# Mutating an antibody Fv against the copper chaperone CopZ

## The starting design

The starting design was an antibody Fv set against CopZ, a bacterial copper chaperone. All structures and outcomes here were predicted computationally, and none was tested by experiment.

Target: MKKIYHIEGMSCDHCVARVEKAMSEVPGVKKAKVNLKKANAKVKYDEQLVTDDDIIAKVTEAGYTATVD

Starting design: VH: QVQLVQSGAEVKKPGSSVKVSCKASGGTFSNLEIGWVRQAPGQGLEWVGSVLIRADLTNYARKFQGRVTITADKSSNIAYMELTSLRFEDTAVYYCARIADLRELIGSDEDAFAMDVWGQGTTVTVSS VL: QSALTQPPSASGSPGQSVTISCTGTYNEDGRLDSVSWYQQHAGKVPKLMIFEDSNRPSGVPDRFSGSKSGNTASLTVSGLQAEDEADYYCSSFDISQTGYVFGGGTKLTVL

Predicted starting complex, target first:
Amino acid sequence: MKKIYHIEGMSCDHCVARVEKAMSEVPGVKKAKVNLKKANAKVKYDEQLVTDDDIIAKVTEAGYTATVD
Amino acid sequence: QVQLVQSGAEVKKPGSSVKVSCKASGGTFSNLEIGWVRQAPGQGLEWVGSVLIRADLTNYARKFQGRVTITADKSSNIAYMELTSLRFEDTAVYYCARIADLRELIGSDEDAFAMDVWGQGTTVTVSS
Amino acid sequence: QSALTQPPSASGSPGQSVTISCTGTYNEDGRLDSVSWYQQHAGKVPKLMIFEDSNRPSGVPDRFSGSKSGNTASLTVSGLQAEDEADYYCSSFDISQTGYVFGGGTKLTVL
Repeated sequence: MKKIYHIEGMSCDHCVARVEKAMSEVPGVKKAKVNLKKANAKVKYDEQLVTDDDIIAKVTEAGYTATVD
Repeated sequence: QVQLVQSGAEVKKPGSSVKVSCKASGGTFSNLEIGWVRQAPGQGLEWVGSVLIRADLTNYARKFQGRVTITADKSSNIAYMELTSLRFEDTAVYYCARIADLRELIGSDEDAFAMDVWGQGTTVTVSS
Repeated sequence: QSALTQPPSASGSPGQSVTISCTGTYNEDGRLDSVSWYQQHAGKVPKLMIFEDSNRPSGVPDRFSGSKSGNTASLTVSGLQAEDEADYYCSSFDISQTGYVFGGGTKLTVL
């Protein structure tokens, strides 16, 4: 499963690193790539192991807001 | 206001490990991001890694990947940096620092991260 | 993958201005991310002087100023005073290293 999330609150590469790490640590996420200029993240994951809410919650813990695009 | 107080100096043998503590006070610990920076004698500042405590997110400089573990204990308000397989070149002062978003100081909606509060440093000497 | 390059030393007489450069390279934009500057007196802990390229935290005199253009940041110390004698480090987040990097430091001597 691949999905794109809109990420609010990022303005620097430190922010990108936080969001990418947060998403990558959710069990079932295989890959996460953030694009700072587009304010989004492309995430590859196993939909049987992880939900959108799991990903969104981890991003919130990292200090940012994610919504499904 | 946040203050960071570090553990005392350590003398270690090559091949052993060291665990430096960084006790935070004067804020909400779970909201902190703590970075670790070292400085060998007569040398410049070198990034080691960090932890964003709320999310338990760690990042390590590639040079230290596999030898460093950074943790935080929310019940005691202490962050730790453990470095294993010590070598002579690991002799340094190890600092912890708060990585803070200072955007309010400039009235910005954009992130403004910097290391604004520093611990006093912990001298680690690796000697046979 | 950028290194931050600083001159190893700089000097000036009291009352003069000194500028310390910090140069890095990024693959995507060719621009240095947000730069911070740290002052370190001998035997002391580093102190934040400039953040987000040009902003001073509370308690830093306005004779310290920062700027950035392209891949080069600059710290300028005007009205140079004896207590400004210290080591100065630039720092920026390097996404390719997934962490902060520091310049090699500049020893500022007040003549």

Numbering is sequential along each chain. Binder residues are marked VH or VL, and unmarked residues belong to CopZ.

The Fv lay along the helix that begins at D13. VH E33 formed a hydrogen bond to H14 and a salt bridge with R18, while VH F113, VL F93 and VL Y100 gathered around H14. CDR-H2 spanned this helix and a second one bearing K58, E61 and A62. CDR-H3 reached the loop at S11 and C12, and the VL loops covered D13, V16 and A17.

Each step was compared with the baseline, the best design up to that point.

## Step 1: VH E33Y

Swapped into the baseline, VH E33Y severely impaired predicted binding and was dropped. The glutamate had engaged both H14 and R18. The variant could not be placed reliably, but a bulky, neutral tyrosine presumably could not replace a carboxylate paired with arginine.

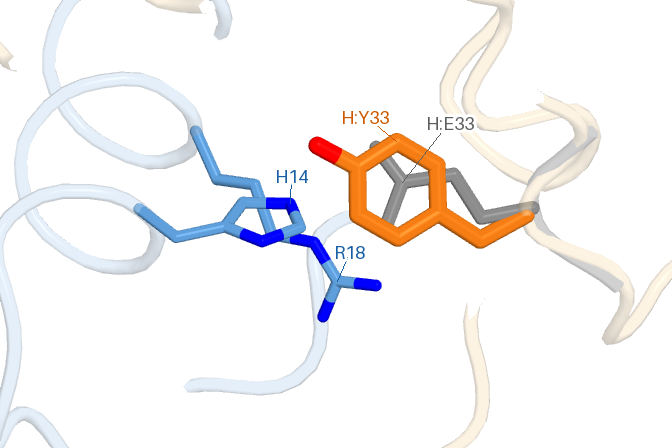
VH E33Y overlaid on the baseline pose near H14 and R18, with the old side chain gray, the new one orange and target residues blue. Only one of the repeated predictions is pictured each time, with dashes for its possible hydrogen bonds; some don't hold up in repeat predictions, and the text doesn't count them.

## Step 2: VL F93D

The sequence containing VL F93D was predicted to bind far more loosely and was discarded. The phenylalanine had rested against D13, H14 and A17. No dependable structure emerged, though aspartate probably gave up that packing while bringing a negative charge near D13.

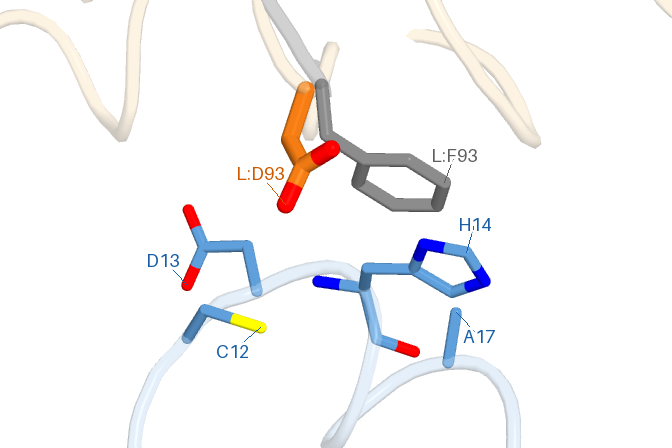
VL F93D overlaid on the baseline pose beside C12, D13, H14 and A17.

## Step 3: VH L57K

With VH L57K, predicted binding went sharply downward, so the baseline stood. The leucine, in CDR-H2, had lain against K21, A22 and E25. Lysine might have paired with E25, but repulsion from K21 and poorer nonpolar packing may have mattered more. The modelled complex was too uncertain to tell.

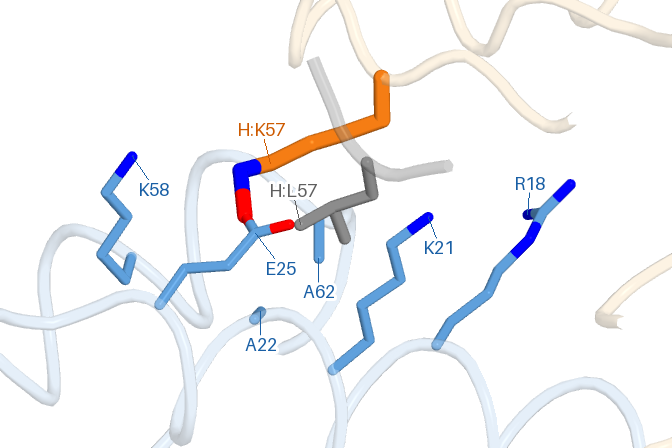
VH L57K with target residues including K21, A22 and E25.

## Step 4: VL D29T + VL Y100T

Once VL D29T + VL Y100T was made, binding was expected to be poorer, and neither mutation was kept. VL D29 had no consistent contact with CopZ, whereas VL Y100 had touched and hydrogen-bonded to H14. Losing the tyrosine was the likelier cause, but the mutations were not separated and the variant's placement was unclear.

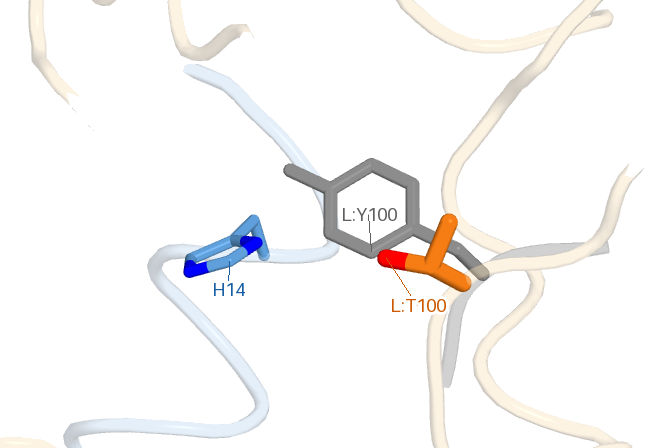
VL Y100T beside H14.

## Step 5: VH L52F

For VH L52F, predicted binding improved, and the variant became the baseline. Like the leucine, the phenylalanine lay against R18 and A62, and its broader ring plausibly filled the space between the helices better. Nearby, VH R54 traded packing against E61 for a hydrogen bond to its backbone. The gain came even though VH F113 lost contact with R18 and VL Y100 lost its hydrogen bond to H14.

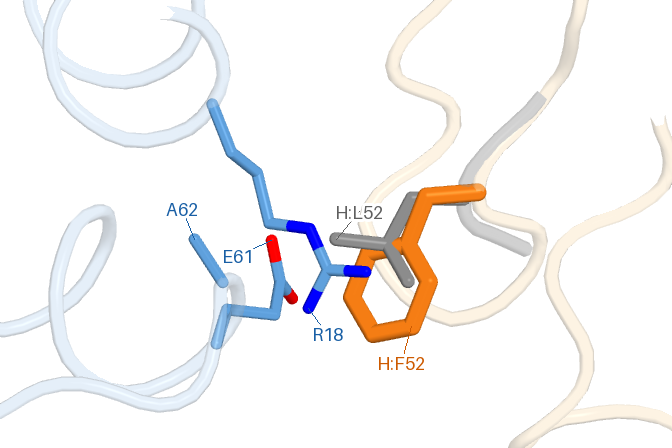
VH L52F with R18, E61 and A62.

## Step 6: VH F113L + VL F93L

Carrying VH F113L + VL F93L, the binder was predicted to attach far less firmly, so both rings stayed. VH F113 had covered C12 and H14, and VL F93 had covered D13, H14 and A17. Leucine is also hydrophobic, which suggested that ring size or shape mattered at one or both sites, although no reliable structure showed how.

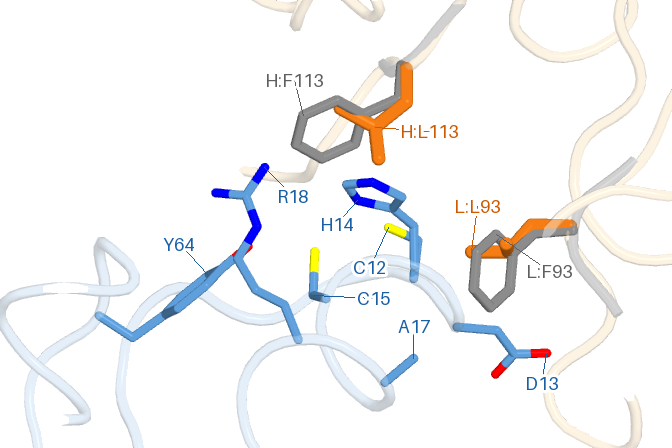
VH F113L + VL F93L overlaid on the baseline pose around C12, D13, H14 and A17.

## Step 7: VH E110K + VL I95L

Introduced into the baseline, VH E110K + VL I95L boosted predicted binding, and both were carried forward. VH K110 still touched S11, and VL L95 still met D13, V16 and A17. These unchanged contacts did not explain the gain, and neither mutation could be credited alone.

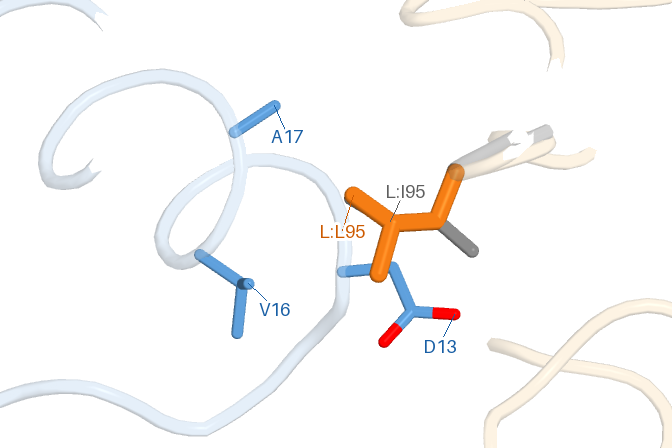
VL I95L with D13, V16 and A17.

## Step 8: VH A55F

The sequence containing VH A55F was computed to bind much more loosely and was set aside. The alanine had sat against E61, with its backbone hydrogen-bonded to K58. Phenylalanine touched E61 and A62 but lost that bond, while VH F52 left A62 and VH L57 left A22. The extra bulk seemed to have unseated CDR-H2.

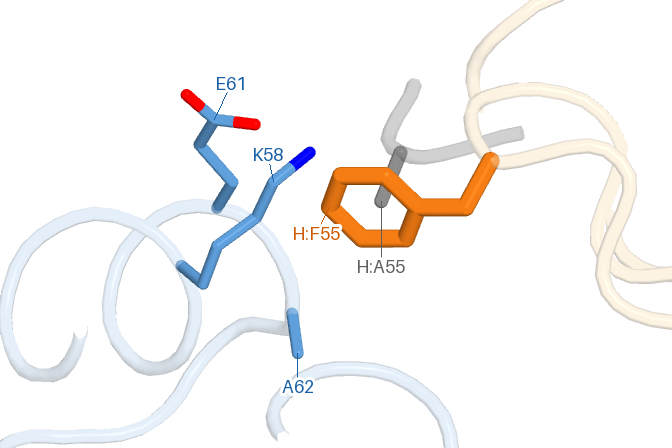
VH A55F with K58, E61 and A62.

## Step 9: VH E104D + VH D111H

With VH E104D + VH D111H, predicted binding moved upward, and the pair entered the baseline. VH position 104 made no lasting target contact before or after. VH D111 had hydrogen-bonded to S11 and Y64 and touched C15. Histidine kept the C15 contact and the bond from its own backbone to S11, but replaced the other bonds with one to the G9 backbone and with packing against Y64. Its ring may have suited this loop surface better, though its effect was not isolated.

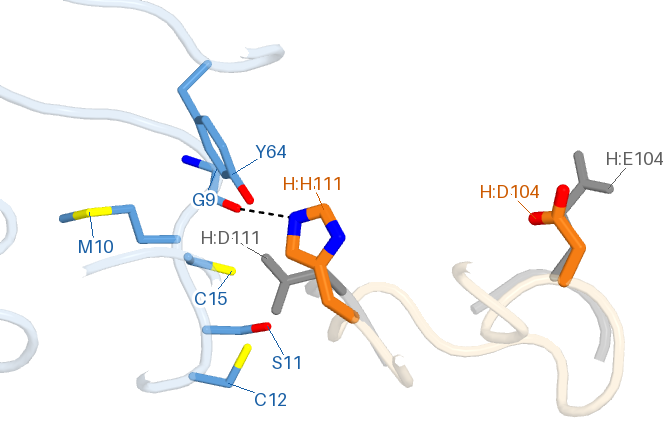
VH E104D + VH D111H with target residues including G9, S11, C15 and Y64.

## Step 10: VL F93G + VL L95Y

After VL F93G + VL L95Y, binding was expected to be far poorer, and the baseline held. Glycine only grazed D13, giving up the ring's contacts with H14 and A17. The tyrosine left A17 but formed hydrogen bonds to D13, E20 and K33. VH contacts shifted too: some appeared along the first helix, but VH A55 lost its bond to K58 and VH H111 its bond to G9. The new polar contacts apparently could not offset the losses.

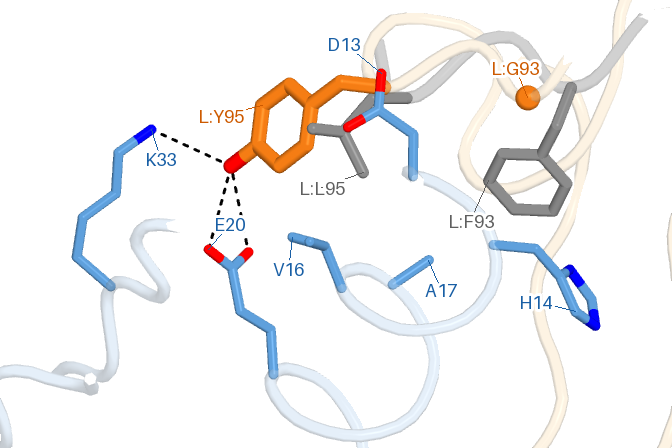
VL F93G + VL L95Y with D13, H14, V16, A17, E20 and K33.

## Step 11: VL L95R

As for VL L95R, predicted binding was essentially unaffected, and leucine stayed. Arginine kept the D13 and V16 contacts, adding a salt bridge with E20 and a hydrogen bond to the V34 backbone. However, it lost A17 and approached the positively charged K33, so gains and costs may have cancelled.

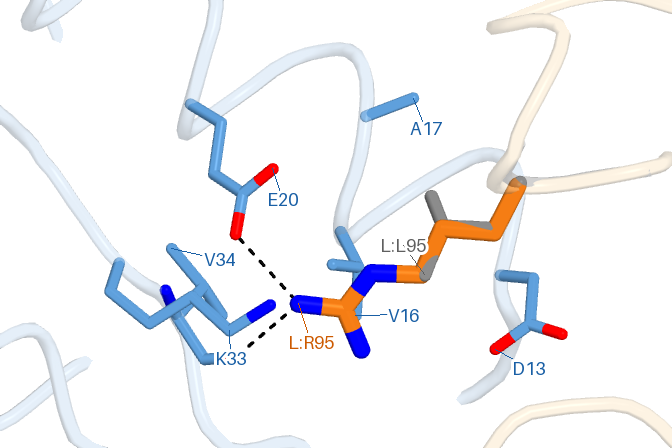
VL L95R with D13, V16, A17, E20, K33 and V34.

## Step 12: VH L57S + VL L95Y

Carrying VH L57S + VL L95Y, the binder was predicted to hold much less firmly, and the pair was dropped. Serine only brushed K21 and E25, where VH L57 had packed against K21 and A22, and the bond from VH A55 to K58 disappeared. The tyrosine again exchanged A17 for hydrogen bonds to E20 and K33. A loosened CDR-H2 was a plausible cause, but the tyrosine may have contributed.

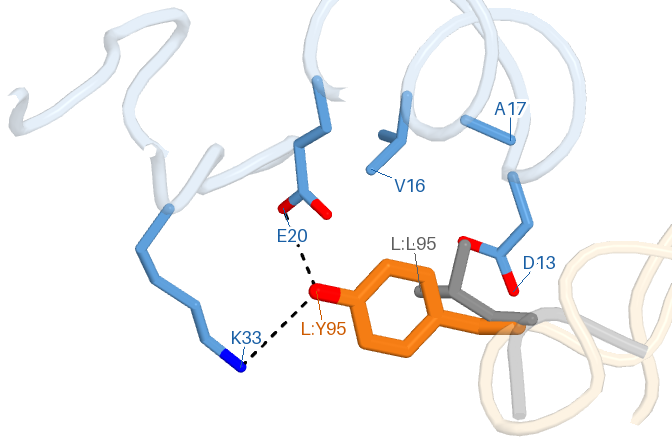
VL L95Y with D13, V16, A17, E20 and K33.

## Step 13: VH L57M + VL F93L

Swapped into the baseline, VH L57M + VL F93L greatly impaired modelled binding and was not kept. Methionine preserved the K21 and A22 contacts and added R18, yet VH A55 again lost its bond to K58. VL L93 reached D13 and H14 but no longer A17. Either mutation could have been responsible.

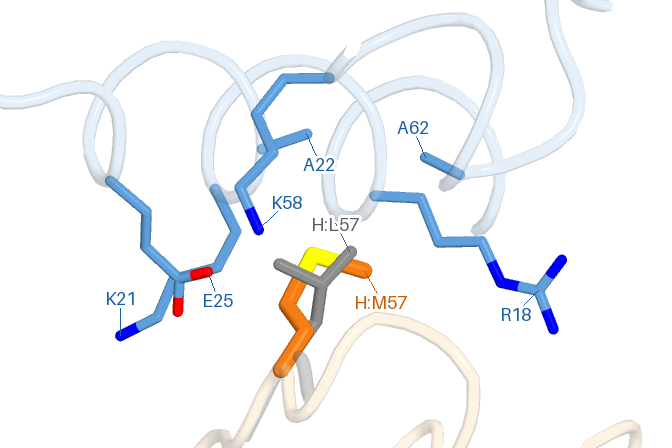
VH L57M with target residues including R18, K21, A22 and K58.

## Step 14: VL D33F + VL F93L

The sequence containing VL D33F + VL F93L was predicted to bind far more loosely and was rejected. Replacing VL D33 removed a like charge near D13, but also a hydrogen bond to its backbone. VL L93 touched only D13, losing H14 and A17, while VL L95 left D13 and VH H111 left Y64. Any relief of repulsion was seemingly outweighed.

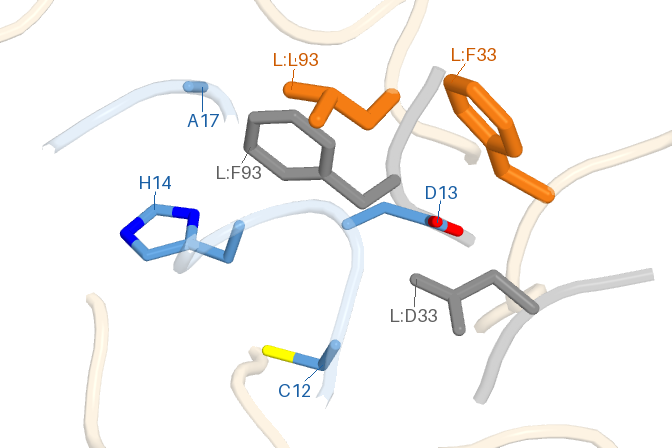
VL D33F + VL F93L with C12, D13, H14 and A17.

## Step 15: VL F93E + VL L95F

With VL F93E + VL L95F, predicted binding fell steeply, leaving the baseline unchanged. Glutamate hydrogen-bonded to H14 but gave up D13 and A17, and VL F95 kept only A17 of the leucine's partners. VL D33 also lost its bond and packing with D13, and VL Y100 left H14, suggesting that VL had partly lifted off the helix.

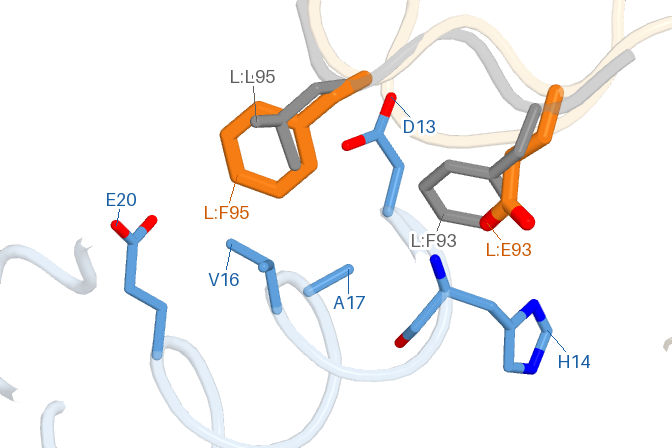
VL F93E + VL L95F with D13, H14, V16, A17 and E20.

## The final design

The best design came from step 9 and combined VH L52F + VH E104D + VH E110K + VH D111H + VL I95L. It was predicted to bind far better than the start, with a confidently modelled interface.

Final design: VH: QVQLVQSGAEVKKPGSSVKVSCKASGGTFSNLEIGWVRQAPGQGLEWVGSVFIRADLTNYARKFQGRVTITADKSSNIAYMELTSLRFEDTAVYYCARIADLRDLIGSDKHAFAMDVWGQGTTVTVSS VL: QSALTQPPSASGSPGQSVTISCTGTYNEDGRLDSVSWYQQHAGKVPKLMIFEDSNRPSGVPDRFSGSKSGNTASLTVSGLQAEDEADYYCSSFDLSQTGYVFGGGTKLTVL

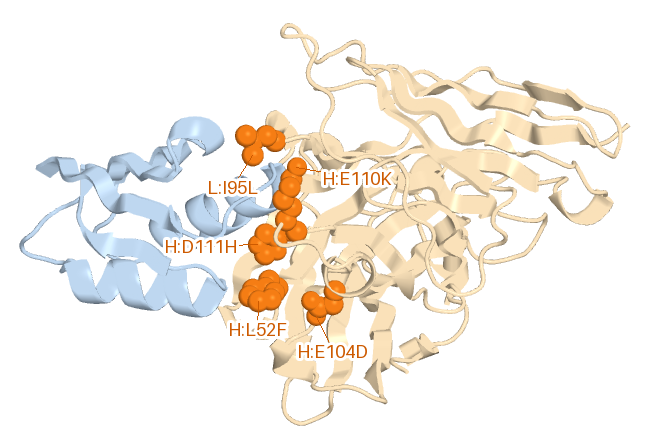
The final complex, with CopZ pale blue, the Fv pale orange and the mutated side chains as orange spheres.

## What CopZ wants from a binder

The predictions favored a carboxylate at VH 33 facing H14 and R18, with aromatic rings at VL 93, VH 113 and VL 100 around H14. Every variant lacking VL F93 fared far worse, although only step 2 changed it alone.

In CDR-H2, they favored phenylalanine at VH 52, a small residue at VH 55 and leucine at VH 57. Histidine at VH 111, lysine at VH 110 and leucine at VL 95 were each favored as part of a pair, and VL 95 also tolerated arginine.

They disfavored bulk at VH 55, lysine at VH 57 and designs that removed the rings around H14. New hydrogen bonds or salt bridges did not by themselves ensure better predicted binding, particularly when packing on the helix was lost.